# An antibody Fv on the helical face of a DUF1311 protein

The surface this antibody covers is mostly helical, with a stretch of loop at one edge. It mixes charged side chains, many of them glutamates, with aromatic and other nonpolar patches. It belongs to a DUF1311 domain-containing protein, and the sequence shown may be just one domain.

Target: MRAYILTIALALSTSSSFAVSTCDSMPTKNQRMDCWSNLIGDYQREAEEYAFAVQESKKVPANVKHAVEEKHQAISNDANARCRKDELGYPENTCYIQQIQMFKDFTYKQTSKFGVPDKRLN

Starting Fv: VH: EVQLVQSGAEVKKPGESLKISCKGSGYNFGNYPMGWVRQMPGEGLEWLGIILTGSGLTKYSPSFQGQVTISVDKSINTAYLHWSSLKASDTAMYFCARRPFFFFEPGPGDPDRVPWGQGTLVTVSS VL: EIQMTQSPSTLSASVGDRVTITCRASQSTGNNVAWYQQKPGKAPKLLIYKASILVSGVPSRFSASGSGTEFTLTISGLQPDDFATYYCQQYGLVGWAFGQGTKVEIK

Here is the predicted structure of the unmutated complex.
């Protein structure tokens, strides 16, 4: 196994690797951009619904609700600080998706003990 | 092009039911929450409620809780605002609007545009 | 629930003026604040979101700033097309609130 091939479409276990293979294989630039826009939209919707469930919980303490809201609002700033930029100056798509997943992981760690359903997947 | 198109103007009597619609096109409808906003004649904008169009979860303004129902039919990309019994004080312009972005929205198309519907005038008079 | 208090309610200005409109949130809202322009008989038009991000196609004479509880919209070099009513909006995860509006009129 060669360590220098990390961008290939060996679509085994990570949705990010599979998504990169699927969207980037589209034949036109507009189709690739639409594919990425829809995929990022799905991840953003899932993150928002997780944050909404936390805010509507009667069991999550106010300080934890605030921390989750703060972390949710920070996703784009974190992506801008941590991710390489594409040719238009936006955070690279796979890195941006990873920042969204980090938010979901944080939310799980902070809220699962208060009975909030695990929304990290779907 | 991203658009929200609302149903046409309504003239109703007090006590009648009414359901007005807002159809989204040009974007993934289930990924973007939608709000309903009232504007009474000569007045400002008032938030009625929001619906997460993906899940159907709703939150109403306390001032309007129990007075209207917000719903969505994802199969036709349409949100609804429904009164079971109209009052004369419900006379107003009603808008649907996508929530402004929480983040910078990368991607193709018009990622900065957040559409409003054209408005539905509801007139309730005896 | 967050309330937005907008001032002034009416503002008289001339073409070329610099105008400033202020909104105060009843509690900290981060930077989930938007600004809208509305002309009679039309839907509101989004100008600015996330407290300071200018929407594509909106003239650069529009700018906004603020954080926490204090937010401002500035029009530098007012044009005839800018005479309208302006609204601030807080748009949180589970609720929205609009300011009362500021009508910008020709002096």

All the structures and effects described here come from computer prediction, not from measurement. Numbering runs sequentially along each chain rather than following an antibody scheme. Binder residues always carry VH or VL, and all others belong to the target. Each mutant is built on and compared with the template, the best design so far.

## Around Glu48 and His72

What happens with asparagine in place of VH Pro33 and tryptophan in place of VL Leu93? Both original residues rest against Glu48, and the leucine also meets Ala51.

The pair is predicted to weaken binding. The asparagine hydrogen-bonds to Glu48, and the tryptophan spreads across Glu48, Phe52, Gln55, Glu69 and His72, with a backbone hydrogen bond to Glu69. However, VH Ser55 loses its backbone bond to Glu49 and VH Phe103 leaves His72. The new contacts may come at the expense of the surrounding fit.

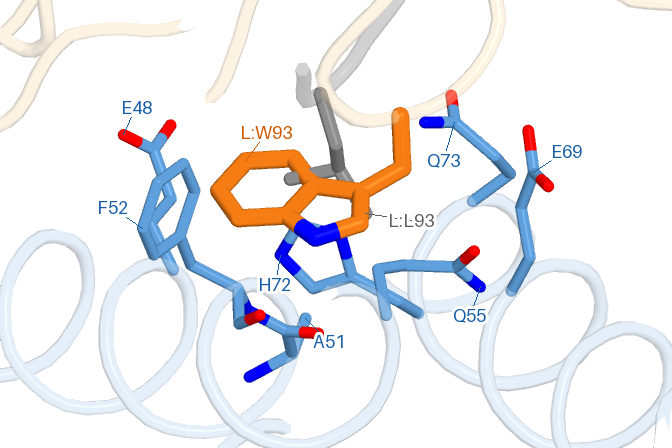
Tryptophan in place of VL Leu93 near Glu48, Phe52, Glu69 and His72, with the old side chain gray, the new one orange and target residues blue. The close-ups each come from a single predicted structure, whose polar contacts are dashed; the text goes by what most predictions agree on, which may be fewer bonds.

How does CDR-H3 respond to arginine in place of VH Phe102 and isoleucine in place of VH Gly107? The phenylalanine lies against Glu48 and His72, while the glycine only grazes Ser37.

Predicted binding weakens. The isoleucine settles on Ser37, but the arginine merely brushes His72 and forms no salt bridge with Glu48. VH Phe103 also loses Gln44 and Ile75, and VH Pro108 loses Met33, suggesting that one or both swaps unsettle the loop.

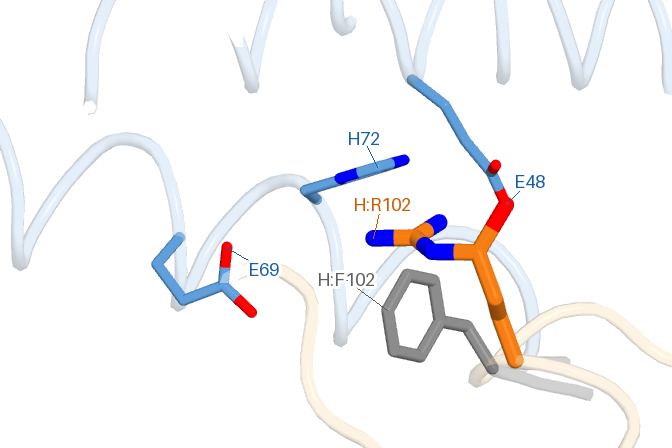
Arginine in place of VH Phe102, with Glu48, Glu69 and His72.

## Arg45 and the rim of CDR-H2

What does histidine in place of VH Gly54 do? The glycine makes only faint contact with Arg45 and Glu49.

This swap is predicted to strengthen binding, and the mutant becomes the template. The histidine packs against Arg45, although the backbone bond from VH Ser55 to Glu49 goes. A largely neutral ring can lie along an arginine with little repulsion, and here it probably fills space that glycine leaves empty.

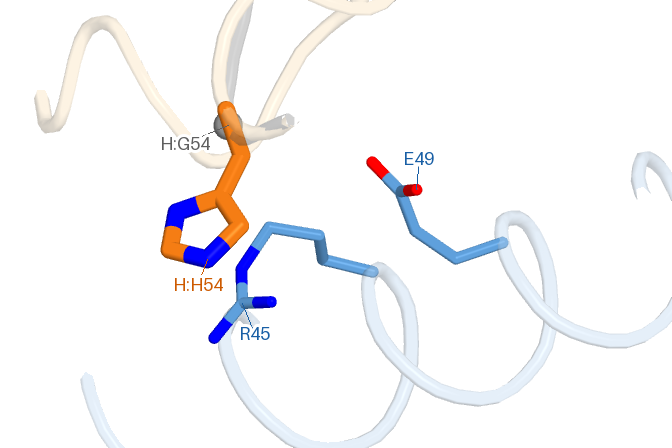
Histidine in place of VH Gly54, beside Arg45 and Glu49.

## CDR-H3 and the Phe52 patch

What follows from glycine in place of VH Phe104 and isoleucine in place of VH Glu105? The phenylalanine covers Tyr90 and Pro91 in the target's loop, and the glutamate just reaches Tyr90.

Predicted binding is about the same, so the template stays. The glycine only skims Ser76, and a hydrogen bond the template makes between VH Ser55 and Glu49 is lost. The isoleucine takes over Tyr90 and Pro91, perhaps compensating for the missing ring.

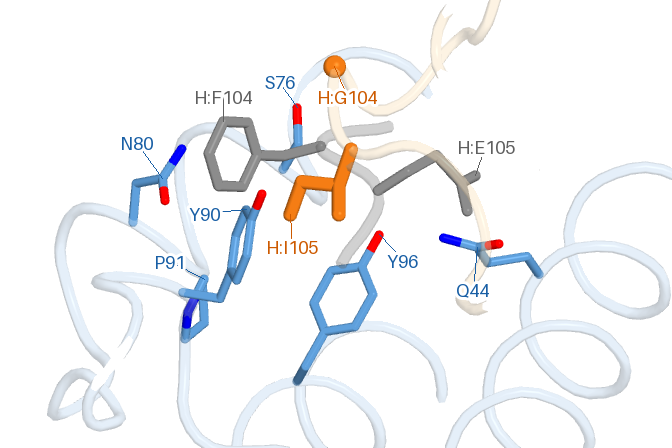
Glycine in place of VH Phe104 and isoleucine in place of VH Glu105, near Ser76, Tyr90 and Pro91.

What about valine in place of VH Leu52, together with glycine in place of VH Pro108? The leucine sits on Glu49 and Phe52, while the proline now hardly meets Tyr90.

This mutant is predicted to weaken binding sharply. The model cannot place it with confidence, so there are no reliable contacts to read. Valine has a shorter reach and glycine could loosen CDR-H3, but either explanation is conjecture.

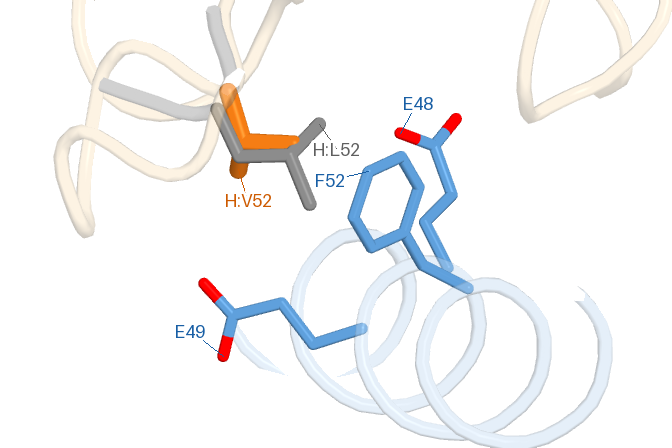
Valine in place of VH Leu52, with Glu48, Glu49 and Phe52.

How does the Fv fare with isoleucine in place of VH Phe103 and aspartate in place of VH Pro106? The ring contacts Gln44, His72 and Ser76, and the proline lies on Ile40.

The prediction is for weaker binding. The isoleucine keeps Gln44 but trades His72 and Ser76 for Ile75 and Tyr96. The aspartate leaves Ile40 and barely reaches Ser37, while VH Phe102 loses Glu48. Reduced nonpolar cover at either site could be responsible.

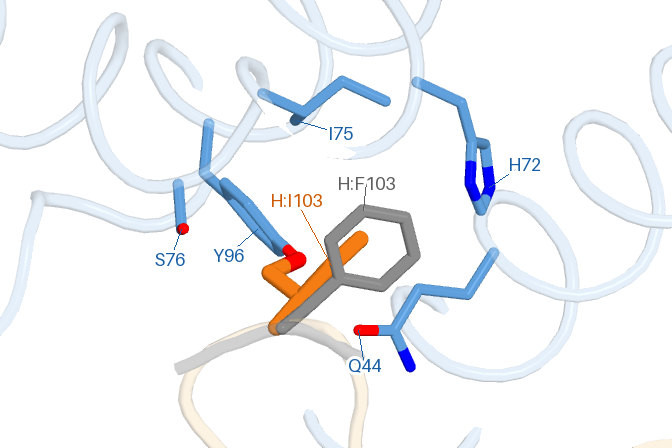
Isoleucine in place of VH Phe103, among Gln44, His72, Ile75, Ser76 and Tyr96.

What comes of isoleucine in place of VH Leu52 and tyrosine in place of VH Phe104? The leucine packs against Glu49 and Phe52, the phenylalanine against Tyr90 and Pro91.

Together they are predicted to weaken binding greatly. The isoleucine keeps both partners, and the tyrosine keeps only Tyr90. VH His54 gains a hydrogen bond to Arg45 as VH Ser55 loses its bond to Glu49. These modest changes do not explain so large a drop. Both swaps at VH Leu52 branch close to the backbone, which may suit the site poorly, though neither is tested alone.

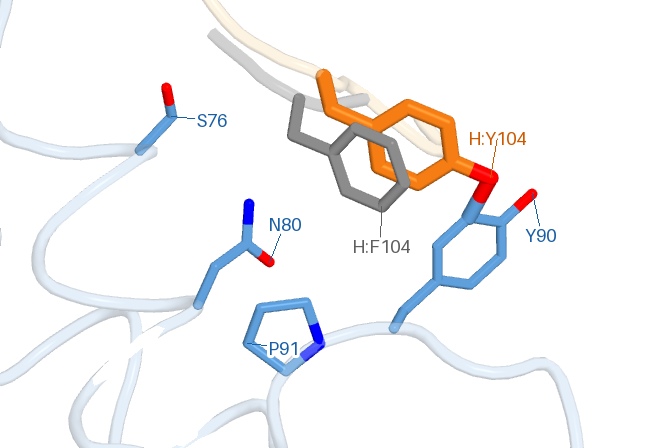
Tyrosine in place of VH Phe104, near Ser76, Asn80, Tyr90 and Pro91.

## Around Asp42 and Arg45

What is the effect of arginine in place of VH His54 and isoleucine in place of VL Thr29? The histidine leans on Arg45, and the threonine grazes Gln73.

Modelled binding falls steeply. The arginine forms salt bridges with Asp42 and Glu46 and still packs on Arg45, while the isoleucine finds no lasting partner. New backbone bonds join VH Asn31 to Arg45 and VH Phe104 to Gln44. Yet VH Asn31 loses its original bonds to Asp42 and Arg45 and its packing on the latter, and VH Arg99 ends up near the like charge of Arg45. That disruption may outweigh the salt bridges, although the VL swap could contribute.

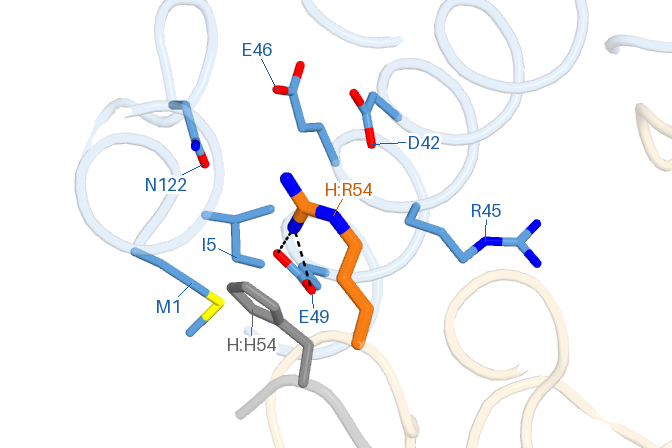
Arginine in place of VH His54, with Asp42, Arg45, Glu46 and Glu49.

What does serine in place of VH Asn31 do on its own? The asparagine packs against Gly41 and Arg45 and hydrogen-bonds to both Asp42 and Arg45.

This single swap is predicted to weaken binding severely. Serine retains Gly41 and the bond to Asp42 but loses Arg45. The longer amide, which can both donate and accept hydrogen bonds, seems necessary to engage the two opposite charges at once.

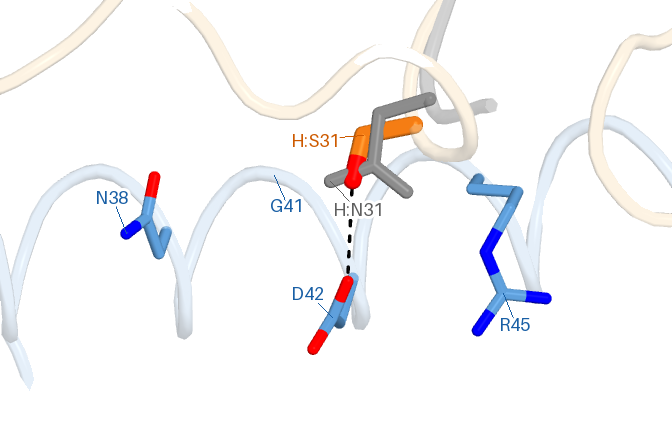
Serine in place of VH Asn31, near Gly41, Asp42 and Arg45.

## The Tyr90 loop and Glu48

How is aspartate in place of VH Phe104 received? The phenylalanine provides nonpolar contact with Tyr90 and Pro91.

Binding is predicted to be essentially unchanged, and the template is kept. The aspartate gives up that packing and hydrogen-bonds to Ser76 instead. In this template, a polar contact can apparently make up for the ring.

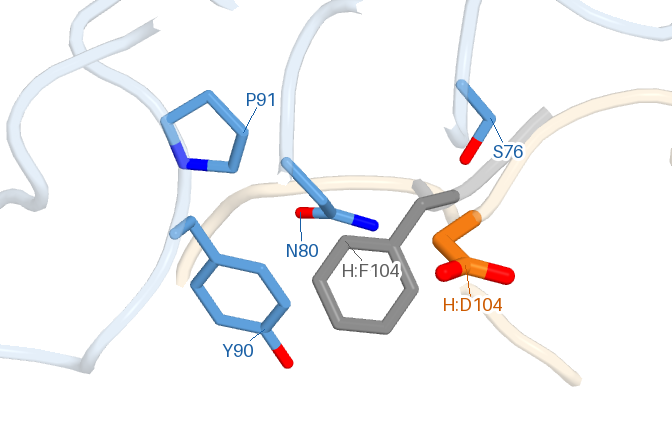
Aspartate in place of VH Phe104, with Ser76, Asn80, Tyr90 and Pro91.

What does asparagine in place of VH Pro33 do without a second swap? The proline still rests against Glu48.

Alone, it is predicted to weaken binding. It again hydrogen-bonds to Glu48, and VH Phe104 picks up Asn80, but VH Ser55 loses its bond to Glu49 and VH Phe103 comes off Ser76. Proline's rigid shape is probably worth more here than the added hydrogen bond.

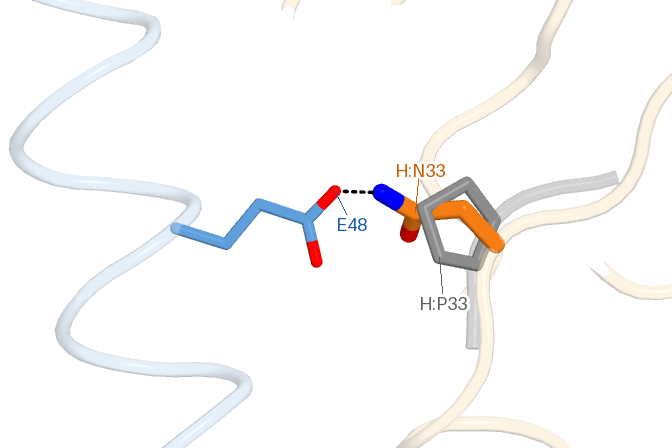
Asparagine in place of VH Pro33, beside Glu48.

What happens with glutamine in place of VH Arg99 and glycine in place of VH Phe103? The arginine forms a salt bridge with Glu48, and the ring contacts Gln44, His72 and Ser76.

The mutant has weaker predicted binding. The glutamine holds no steady contact, the glycine only skims Gln73, and the Fv shifts on the target. VH Asn31 loses its bond to Asp42 and its packing on Arg45, while VH Leu52 leaves Glu49. The charge, the ring or both may help set the binder's position.

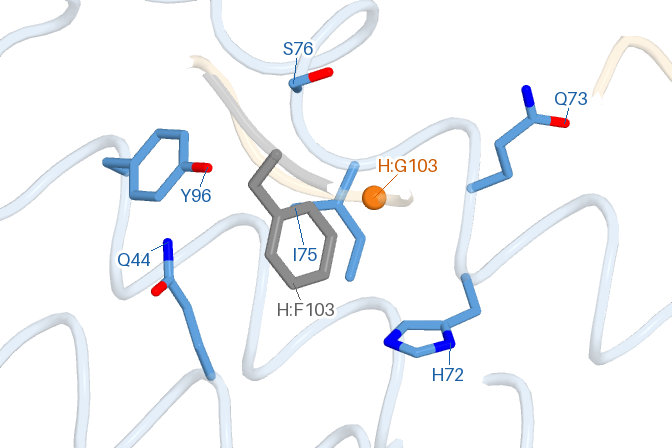
Glycine in place of VH Phe103, with Gln44, His72, Gln73 and Ser76.

## The edges of the interface

What about alanine in place of VH Glu105 and threonine in place of VL Val94? The glutamate scarcely meets Tyr90, and the valine lies on Phe52 and Gln55.

The pair is predicted to strengthen binding, and both swaps enter the template. The alanine has no steady contact, while the threonine keeps Phe52 and exchanges Gln55 for Glu56. Shedding an unpaired negative charge may help against an acidic surface, and threonine's hydroxyl may suit a polar rim, but the contacts do not settle which matters.

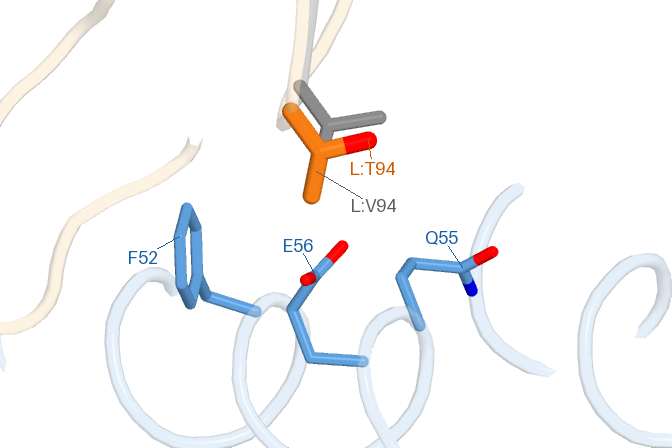
Threonine in place of VL Val94, near Phe52, Gln55 and Glu56.

How does glycine in place of VH Phe104 fare alone? In the current template, the ring nestles among Ser76, Asn80, Pro91 and Tyr96.

Here the swap is predicted to weaken binding. Glycine only grazes Tyr90, Pro91, Asn93 and Tyr96. VL Asn32 gains contact with Gln73, but VH Ser55 loses its bond to Glu49 and VH Phe103 leaves Ser76. Unlike the earlier glycine and aspartate mutants, this one offers no neighboring isoleucine or new hydrogen bond, so the loss probably goes uncompensated. The changed template may matter too.

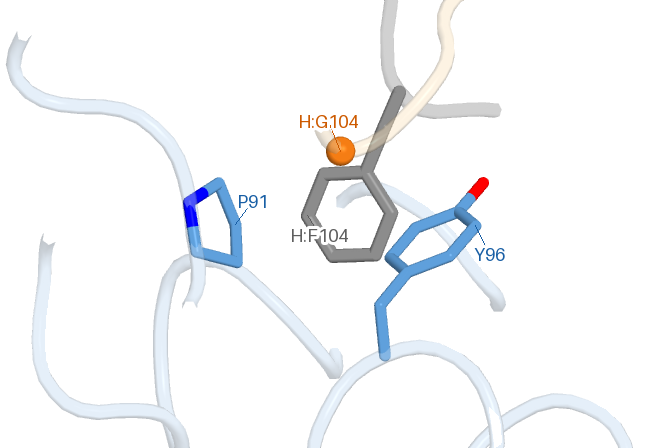
Glycine in place of VH Phe104 near Pro91 and Tyr96, with the old binder laid onto the new pose.

What results from aspartate in place of VH Gly30 and isoleucine in place of VH Thr58? The original residues lightly brush Arg45 and Phe52, respectively.

Predicted binding holds level, and neither swap is kept. Each new residue makes the same faint contact as the old one, so both seem too peripheral to matter much.

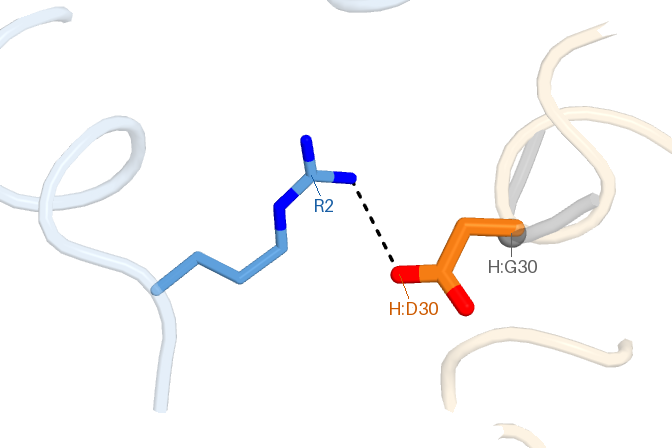
Aspartate in place of VH Gly30, shown with Arg2.

What do lysine in place of VH Pro106 and tyrosine in place of VL Gly30 bring? Neither original residue has a steady target contact in this template.

They are predicted to strengthen binding, and the mutant becomes the template. The lysine packs on Ile40, forms a salt bridge with Asp86, and hydrogen-bonds to Asn93 and the Pro91 backbone. The tyrosine lies across Glu69, Glu70 and Gln73, while VL Thr94 lets go of Glu56. Lysine's long nonpolar stem and charged tip appear to suit a site where aspartate made little contact, and the tyrosine covers additional helix surface. Either or both may supply the gain.

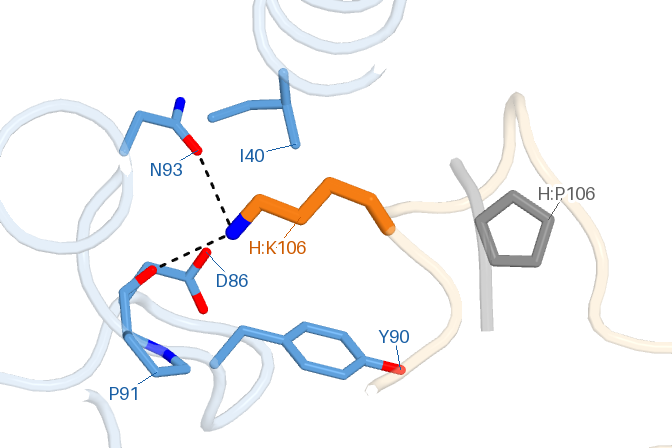
Lysine in place of VH Pro106, with Ile40, Asp86, Pro91 and Asn93.

## What this surface asks of a binder

The best design overall carries VH His54, VH Ala105, VH Lys106, VL Tyr30 and VL Thr94. It is predicted to bind far more strongly than the starting Fv, with a confidently modelled interface.

Final Fv: VH: EVQLVQSGAEVKKPGESLKISCKGSGYNFGNYPMGWVRQMPGEGLEWLGIILTHSGLTKYSPSFQGQVTISVDKSINTAYLHWSSLKASDTAMYFCARRPFFFFAKGPGDPDRVPWGQGTLVTVSS VL: EIQMTQSPSTLSASVGDRVTITCRASQSTYNNVAWYQQKPGKAPKLLIYKASILVSGVPSRFSASGSGTEFTLTISGLQPDDFATYYCQQYGLTGWAFGQGTKVEIK

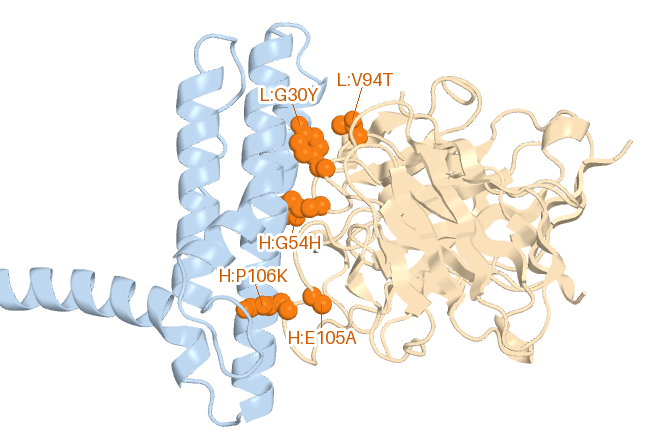
The whole final complex, with the target pale blue, the binder pale orange and side chains that differ from the start as orange spheres.

The predictions favor careful handling of Arg45, with the amide of VH Asn31 linking it to Asp42 and the ring of VH His54 alongside. At Glu48 they favor the compact VH Pro33. These preferences have the firmest support because each is tested by a single swap.

Paired swaps more tentatively favor a positive VH Arg99 at Glu48, leucine at VH position 52 against Phe52, and the rings of VH Phe102 and VH Phe103 around His72. VH Phe104 can apparently be replaced when another contact compensates. At the edges, the predictions favor a long, positive VH Lys106 reaching Asp86, an aromatic VL Tyr30 over Glu69 to Gln73, and the small VH Ala105 and VL Thr94.

They argue against shortening VH Asn31, removing CDR-H3 rings with nothing in return, and adding hydrogen bonds or salt bridges that displace established contacts.